# A nanobody against a DUF465 domain-containing protein

The surface covered by the nanobody was a mostly helical face of a DUF465 domain-containing protein from *Paenisporosarcina*. It ran from a polar, charged stretch through a hydrophobic patch flanked by acidic side chains to a lysine at the far end. All structures and changes in binding described here were computed, and none was checked by experiment.

Target sequence: MSFFSKIFEAKNRRKTDRSIEQYNTKHGRLMSQVSEYEMIEKIDPTAEALILKRQLMKEKIILIERERNQLIQQLQTYIAKHKPASNSRYHVMLNKLNK

Starting nanobody: QVQLVESGGGLVRTGGSLRLSCAASGSSFRYLLFKWYRQAPGLQREWIATIGRFAPPQYASSVEGRFTGSRENEETVYLYLNNLEPEDTAVYYCEVEDLLNDETYWGQGTQVTVSS

Computed backbone of the complex, before any changes:
Amino acid sequence: MSFFSKIFEAKNRRKTDRSIEQYNTKHGRLMSQVSEYEMIEKIDPTAEALILKRQLMKEKIILIERERNQLIQQLQTYIAKHKPASNSRYHVMLNKLNK
Amino acid sequence: QVQLVESGGGLVRTGGSLRLSCAASGSSFRYLLFKWYRQAPGLQREWIATIGRFAPPQYASSVEGRFTGSRENEETVYLYLNNLEPEDTAVYYCEVEDLLNDETYWGQGTQVTVSS
Repeated sequence: MSFFSKIFEAKNRRKTDRSIEQYNTKHGRLMSQVSEYEMIEKIDPTAEALILKRQLMKEKIILIERERNQLIQQLQTYIAKHKPASNSRYHVMLNKLNK
Repeated sequence: QVQLVESGGGLVRTGGSLRLSCAASGSSFRYLLFKWYRQAPGLQREWIATIGRFAPPQYASSVEGRFTGSRENEETVYLYLNNLEPEDTAVYYCEVEDLLNDETYWGQGTQVTVSS
């Protein structure tokens, strides 16, 4: 059984949609926090303690972006091979991942 | 030592508005990151907003467009709750993170009840 079949099985559809929303929320929050730390570091030389925290957050962003990109690639491959209708749930999932 | 005071909760009708506030007090504050959470009966606590000093506010998708956060000053933030629905009924919590000391503090919560 391929990883692709498990993602698109009907019983996992609602769980996948929740996971996409949770990813988008976590990604946006991490990006905003990194921006906050970067701005503090620019204006306050005594805030060097934040550099490691910012680096760790950037590493988290890279990891979750890699997971998203893998799912995007799988959706694009499925759509190219099976050519579902343009309003299919696969196109909806892809649009949610790009938010 | 940081203390948080949330206020502004209450009973409103569907479609109504409220302004919540969160005020931090204590010794010197340099860089505080404020977050709003809510917890409806029987559900897990849900993040709804983050309000920093520099970055634009961030919102959960369930409240984006209806709720607006703003920062009054270094120690005080507001959360404007607009177009309230019964599903918004919850205890609303303020969390503040002191970024330089890596400390996190929670308020006691303020009840918001939206009647139909």

Residues are numbered sequentially along each chain, without an antibody numbering scheme. In the starting model, the binder's framework lay against target E21, T25 and R29. CDR1 reached target Q33, I40 and D44, CDR2 covered the stretch from S32 to I43, and CDR3 met Y37, A47, L50 and K53. Every substitution was made in the binder, and each mutant was compared with its parent, the best design up to that point.

## The loops over the hydrophobic patch

The Q58G+L100F mutant came out far ahead of the starting design in the prediction. In CDR2, Q58 had rested against target S32, which glycine only grazed. In CDR3, F100 kept the leucine's contacts with target A47 and L50, where a larger ring may bury more nonpolar surface. Elsewhere, binder K35 gained a hydrogen bond to target Q33 and binder W47 reached G28, while binder S61 lost its hydrogen bond to E21. Neither substitution could be credited alone, and both were carried forward in the new parent.

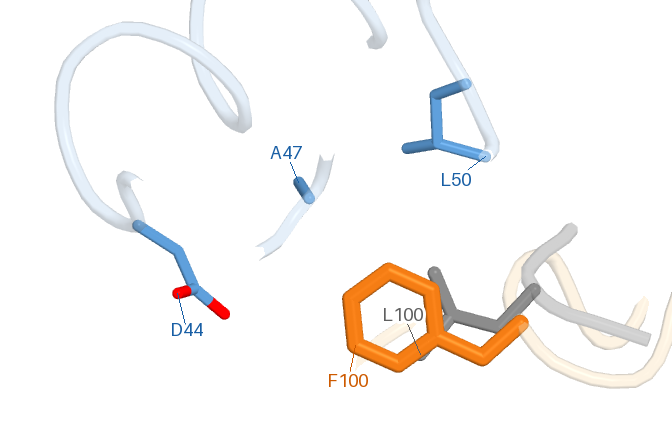
L100F beside target D44, A47 and L50, with the old side chain in gray, the new one in orange and target residues in blue. Each close-up shows one of several predicted models, with close polar atoms joined by dashes; some don't hold up in repeat predictions, and the text doesn't count them.

Y31F+L99F was predicted to be strongly deleterious. In the parent, Y31 of CDR1 lay against target I40 and D44 and hydrogen-bonded to D44, while L99 of CDR3 touched target Y37 and L50. Phenylalanine lacks the tyrosine hydroxyl and is bulkier than leucine, so either a lost bond or crowding could have mattered. The mutant could not be placed reliably on the target, and the parent was kept.

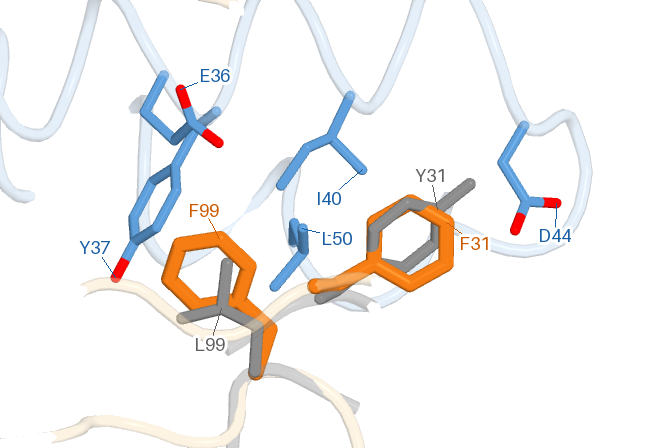
L99F and Y31F with target E36, Y37, I40, D44 and L50.

The CDR2 pair R53F+F54H fell far behind in the prediction. Both original residues had hydrogen-bonded to target E36 through the backbone, and F54 also covered M39, I40 and I43. The smaller, more polar histidine ring would be expected to suit that patch less well, although no dependable complex emerged to show it.

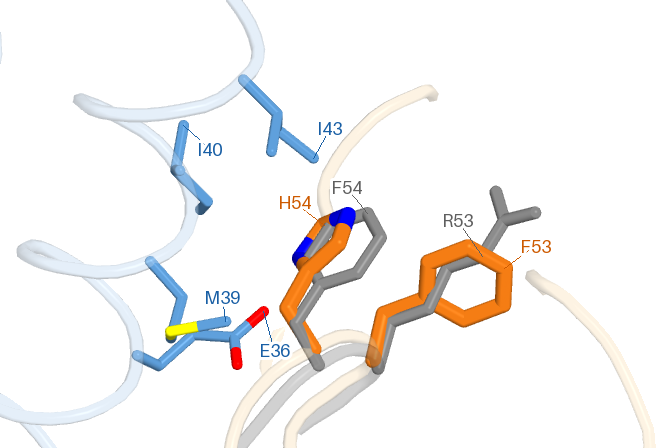
F54H and R53F with target E36, M39, I40 and I43.

R53N+F54H was computed to be highly unfavorable, again with an uncertain binding position. Changing binder residue 53 to a small polar side chain instead of an aromatic one did not help. The shared histidine was a suspect, but both mutants also removed a positive charge near target E36.

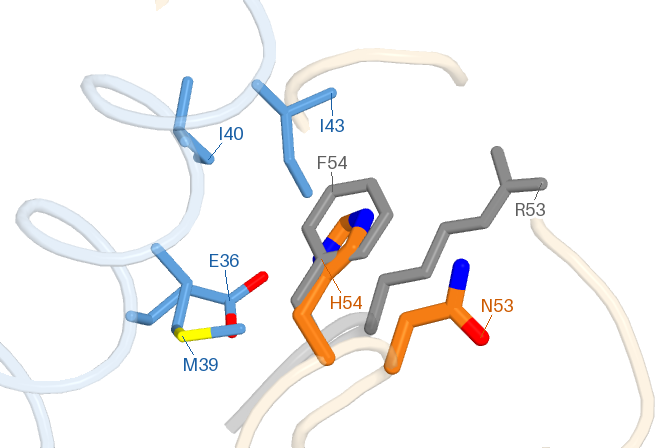
F54H and R53N laid onto the earlier design's pose, with target E36, M39, I40 and I43.

## The basic residues of the target

K35H+N101D was predicted to be beneficial. Binder K35 in CDR1 had hydrogen-bonded to target Q33, but it also held a positive charge close to target R29. Histidine, which is mostly uncharged at neutral pH, sat against that arginine and plausibly relieved the repulsion. In CDR3, N101 had made no lasting contact, whereas D101 formed a backbone hydrogen bond with target K53.

In the framework, binder Y37 gained a hydrogen bond to R29, and binder Q44 reached target R18 and Q22. The losses included the hydrogen bond from binder T50 to target S32 and the contact between binder L99 and target L50. The two substitutions were not tested separately, and together they defined the next parent.

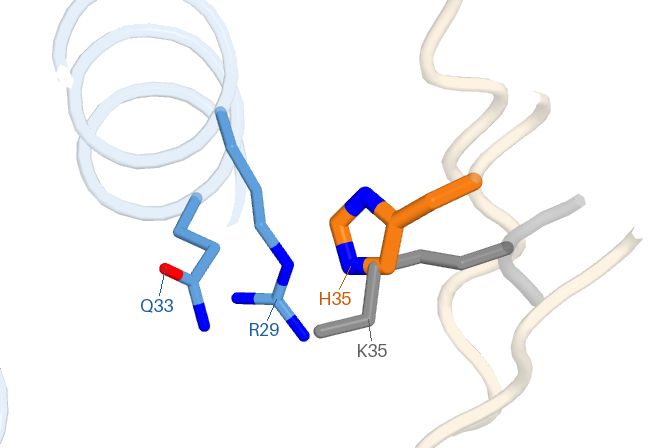
K35H beside target R29 and Q33.

## CDR1 and CDR2 along target E36 to D44

For Y31A+G52L, the predicted effect was severely deleterious. The binder adopted a different pose, in which A31 merely brushed target L63 and the tyrosine's contacts with I40 and D44 were gone. Binder G52 had sat at the edge of target E36, but the new leucine lay against target L52 and L56. Removing the ring, adding bulk where there had been no side chain, or both may have destabilized the original arrangement.

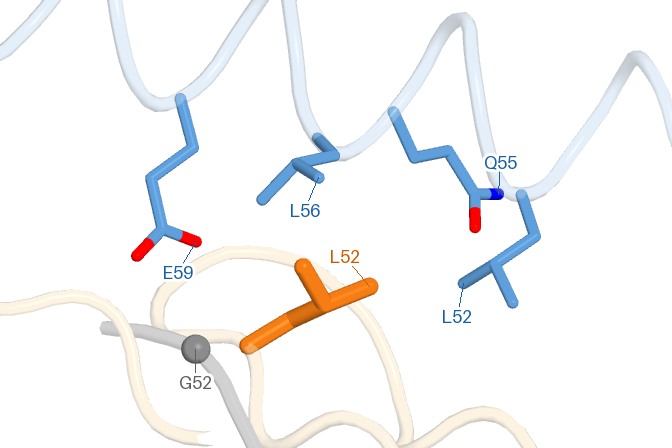
G52L with the old binder laid onto the new pose, beside target L52, Q55, L56 and E59.

G52V+F54H came out well behind the parent in the prediction and gave no trustworthy placement. Valine restricts backbone geometry much more than glycine, and might have distorted the CDR2 segment that bonded to target E36. Because F54H also altered the ring covering the hydrophobic patch, the cost of valine itself remained unknown.

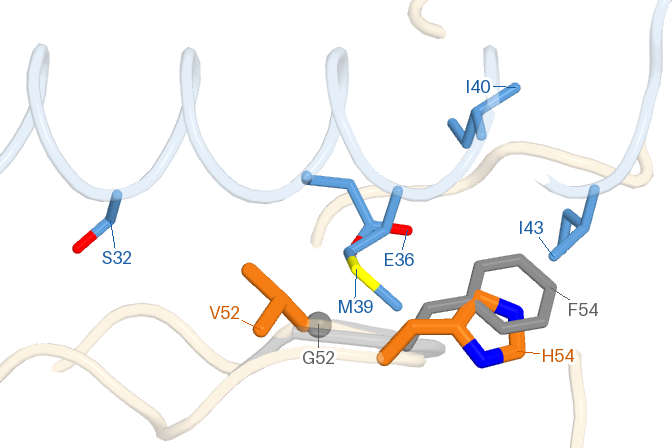
F54H and G52V with target S32, E36, M39, I40 and I43.

Y31Q+T50E was computed to be very unfavorable. Glutamine can donate a hydrogen bond, but offers little of the flat surface that tyrosine had laid on target I40. Binder T50 had touched target S32, and a longer, charged glutamate may have been hard to accommodate there. The modelled complex was too uncertain to settle either point.

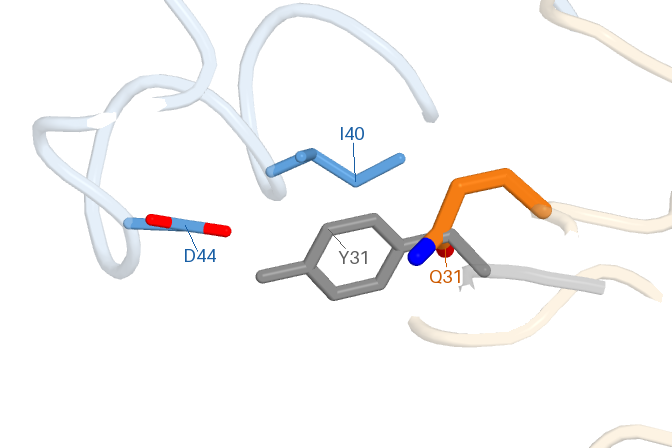
Y31Q beside target I40 and D44.

The prediction put Y31I+D101Q far behind. Although hydrophobic, I31 made no persistent contact with the target, and Q101 lost the backbone hydrogen bond to target K53. Binder L32 now touched target E36 and I40, and binder L99 regained L50, but these contacts evidently did not compensate.

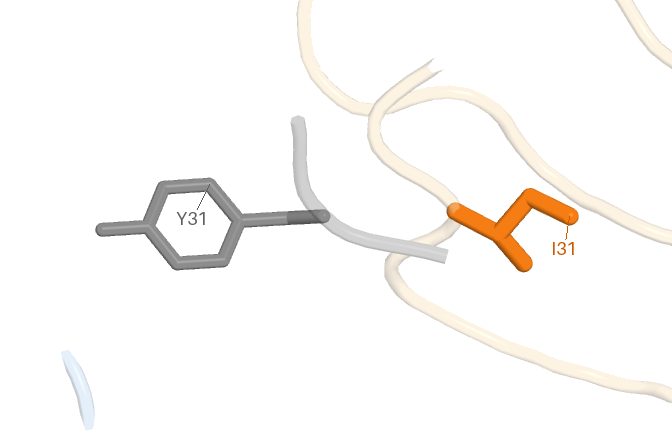
Y31I with the old binder laid onto the new pose, where no target residue is close enough to be drawn.

## Charged side chains across the interface

H35D+F100T was predicted to be strongly deleterious. An aspartate might seem a natural partner for target R29, yet D35 made only glancing contact with R29 and Q33. The small, polar T100 no longer reached target L50. Binder E97 gained a salt bridge to target K53, but the framework lost its contacts with R18 and Q22 and a backbone hydrogen bond to T25. Charge complementarity probably offers little when close contact is lost.

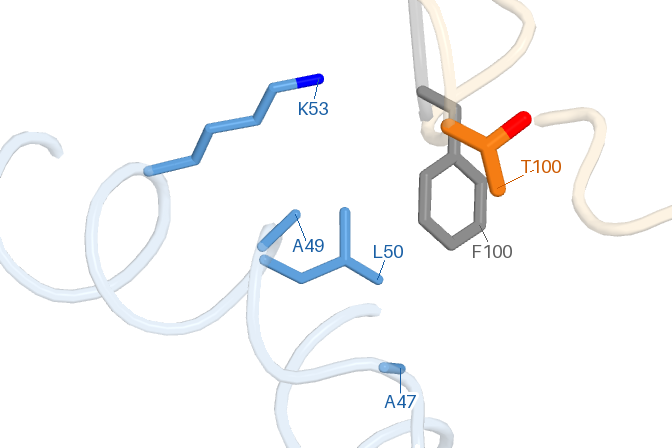
F100T beside target A47, A49, L50 and K53.

F54D+T104S proved highly unfavorable in the calculation. D54 preserved the backbone hydrogen bond to target E36 and still touched M39 and I43, but it lost I40 and brought a negative charge close to E36. Repulsion and poorer hydrophobic cover were both likely costs. In CDR3, T104 had only skimmed target R29, and serine made no stable contact. Binder D101 also lost its bond to target K53.

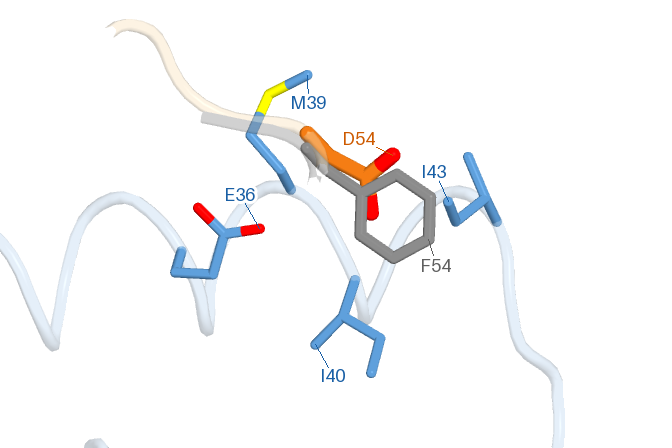
F54D beside target E36, M39, I40 and I43.

Y31K+F100M trailed the parent by a wide margin in the prediction. K31 formed a salt bridge with target D44 but gave up the tyrosine's contact with I40, and M100 did not stay on target L50. An exposed ion pair competes with water and may have been a poor exchange for the surface buried by the two rings.

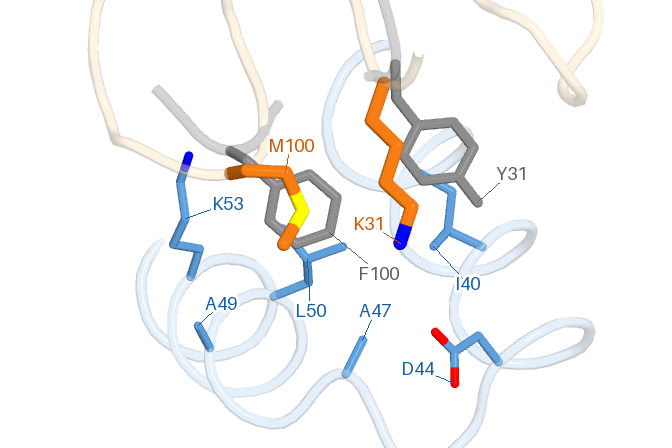
Y31K and F100M with target I40, D44, A47, A49, L50 and K53.

The CDR1 pair L33R+H35Q was predicted to be severely deleterious. Binder L33 had lain against target Q33 and E36, and binder H35 against R29. An arginine at position 33 could in principle pair with E36, but it would also add bulk and return positive charge to the neighborhood of R29. No reliable complex was obtained, so this explanation remained tentative.

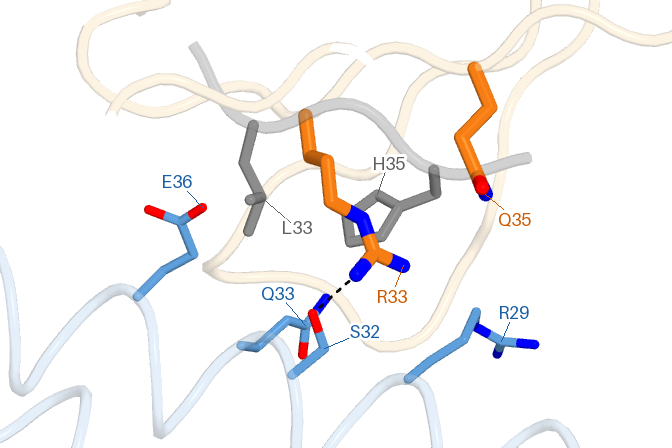
L33R and H35Q with target R29, S32, Q33 and E36.

## Side-chain shape in CDR2 and CDR3

L99F+F100Y was computed to be very unfavorable. F99 spread over target Y37, I40, A47 and L50, but lacked the leucine's backbone hydrogen bond to K53. Y100 left L50 and hydrogen-bonded to target D44 and T46. Binder D101 lost its bond to K53, and binder W47 its bond to T25. The new contacts appeared to come at the price of a rearranged CDR3 and a looser framework fit.

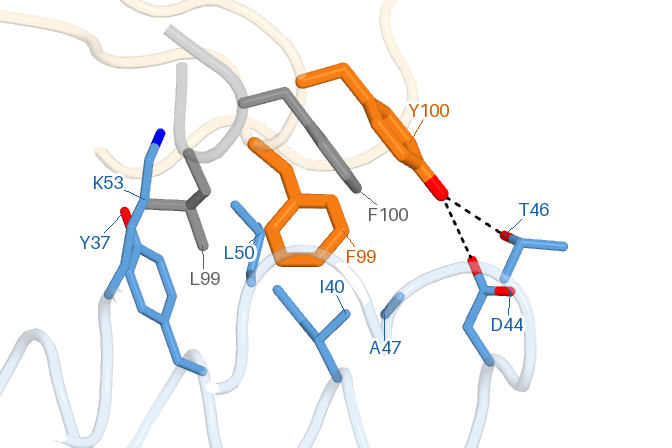
L99F and F100Y with target Y37, I40, D44, T46, A47, L50 and K53.

R53H+F54L came out far behind in the prediction. Both backbone hydrogen bonds to target E36 survived, and L54 still covered M39, I40 and I43, losing only the phenylalanine's close packing against E36. Such similar contacts did little to explain the size of the loss. The smaller side chain or the missing arginine charge may have contributed.

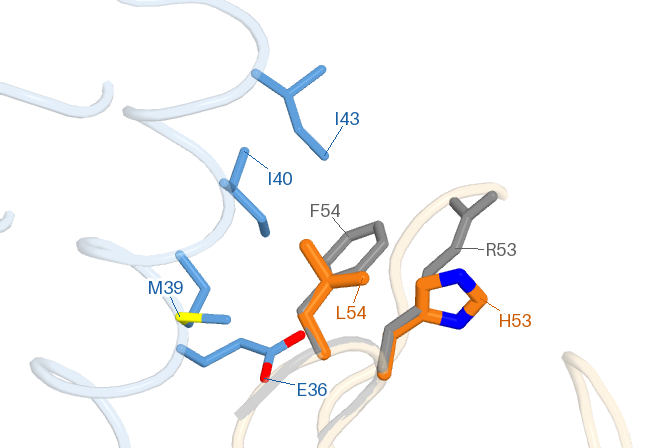
F54L and R53H with target E36, M39, I40 and I43.

The predicted effect of F54R+L99F was strongly deleterious. R54 kept the backbone bond to target E36 and touched M39 and I43, but it lost I40 and formed no salt bridge with E36. F99 moved onto target L50, giving up the leucine's contacts with target Y37 and K53. With either charge at binder position 54, the hydrophobic patch had been less completely covered.

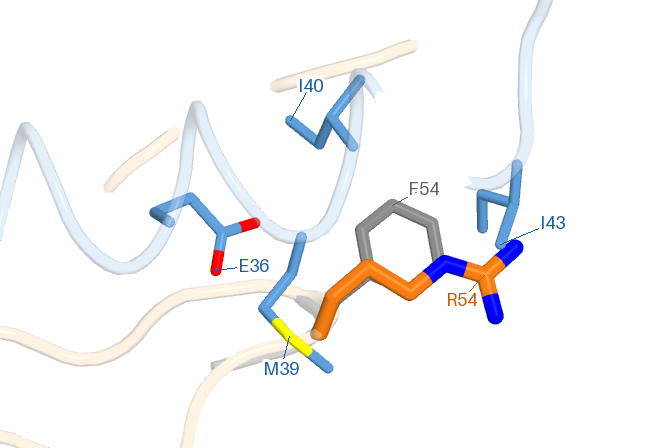
F54R beside target E36, M39, I40 and I43.

R53F+F100M was computed to be highly unfavorable. F53 retained the backbone hydrogen bond to target E36, and M100 lay against target L50 as phenylalanine had. The one evident loss was the bond between binder D101 and target K53, so the contacts explained the outcome only in part. A rigid ring at position 100 may support the loop better than flexible methionine, but the effect of R53F could not be separated.

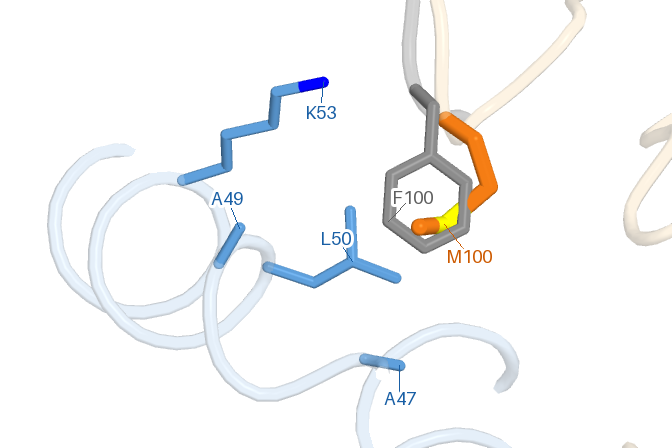
F100M beside target A47, A49, L50 and K53.

## What the target wants from a binder

The best design overall carried K35H+Q58G+L100F+N101D. It came out far ahead of the starting nanobody in the prediction, and its modelled interface was of moderate confidence.

Final nanobody: QVQLVESGGGLVRTGGSLRLSCAASGSSFRYLLFHWYRQAPGLQREWIATIGRFAPPGYASSVEGRFTGSRENEETVYLYLNNLEPEDTAVYYCEVEDLFDDETYWGQGTQVTVSS

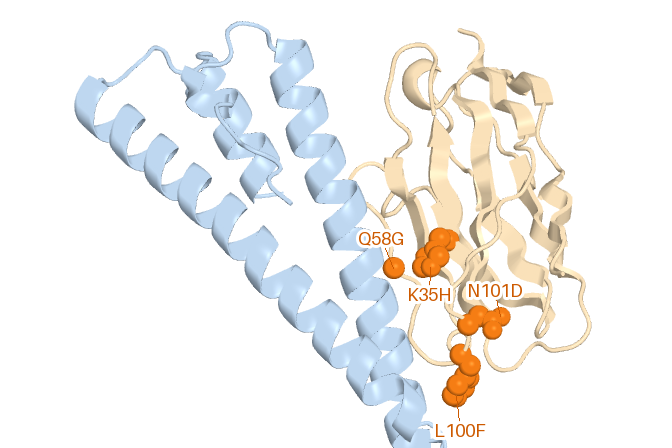
The whole final complex, with the target in pale blue, the binder in pale orange and the side chains that differ from the start as orange spheres.

Because substitutions always came in pairs, the preferences at individual positions are inferences. On the hydrophobic surface, the predictions favored aromatic side chains: binder F54 over target M39, I40 and I43, binder F100 on target L50, and binder Y31 both covering I40 and hydrogen-bonding to D44. Leucine was the preferred residue at binder position 99, against target Y37. Backbone hydrogen bonds from binder R53, F54 and A55 secured CDR2 at target E36, with glycine retained at position 52.

The target's basic residues were best met by neutral and acidic partners. Around R29, the favored design placed binder H35, Y37 and W47, with salt bridges from E95 and E97. At target K53, it used backbone hydrogen bonds from binder L99 and D101 and a salt bridge from D102.

The predictions argued against a positive charge beside target R29, replacement of the rings at binder positions 31, 54 and 100, and added bulk at positions 52 and 99. They favored keeping the hydrophobic patch covered and the backbone bonds intact over trading either for a new salt bridge or side-chain hydrogen bond.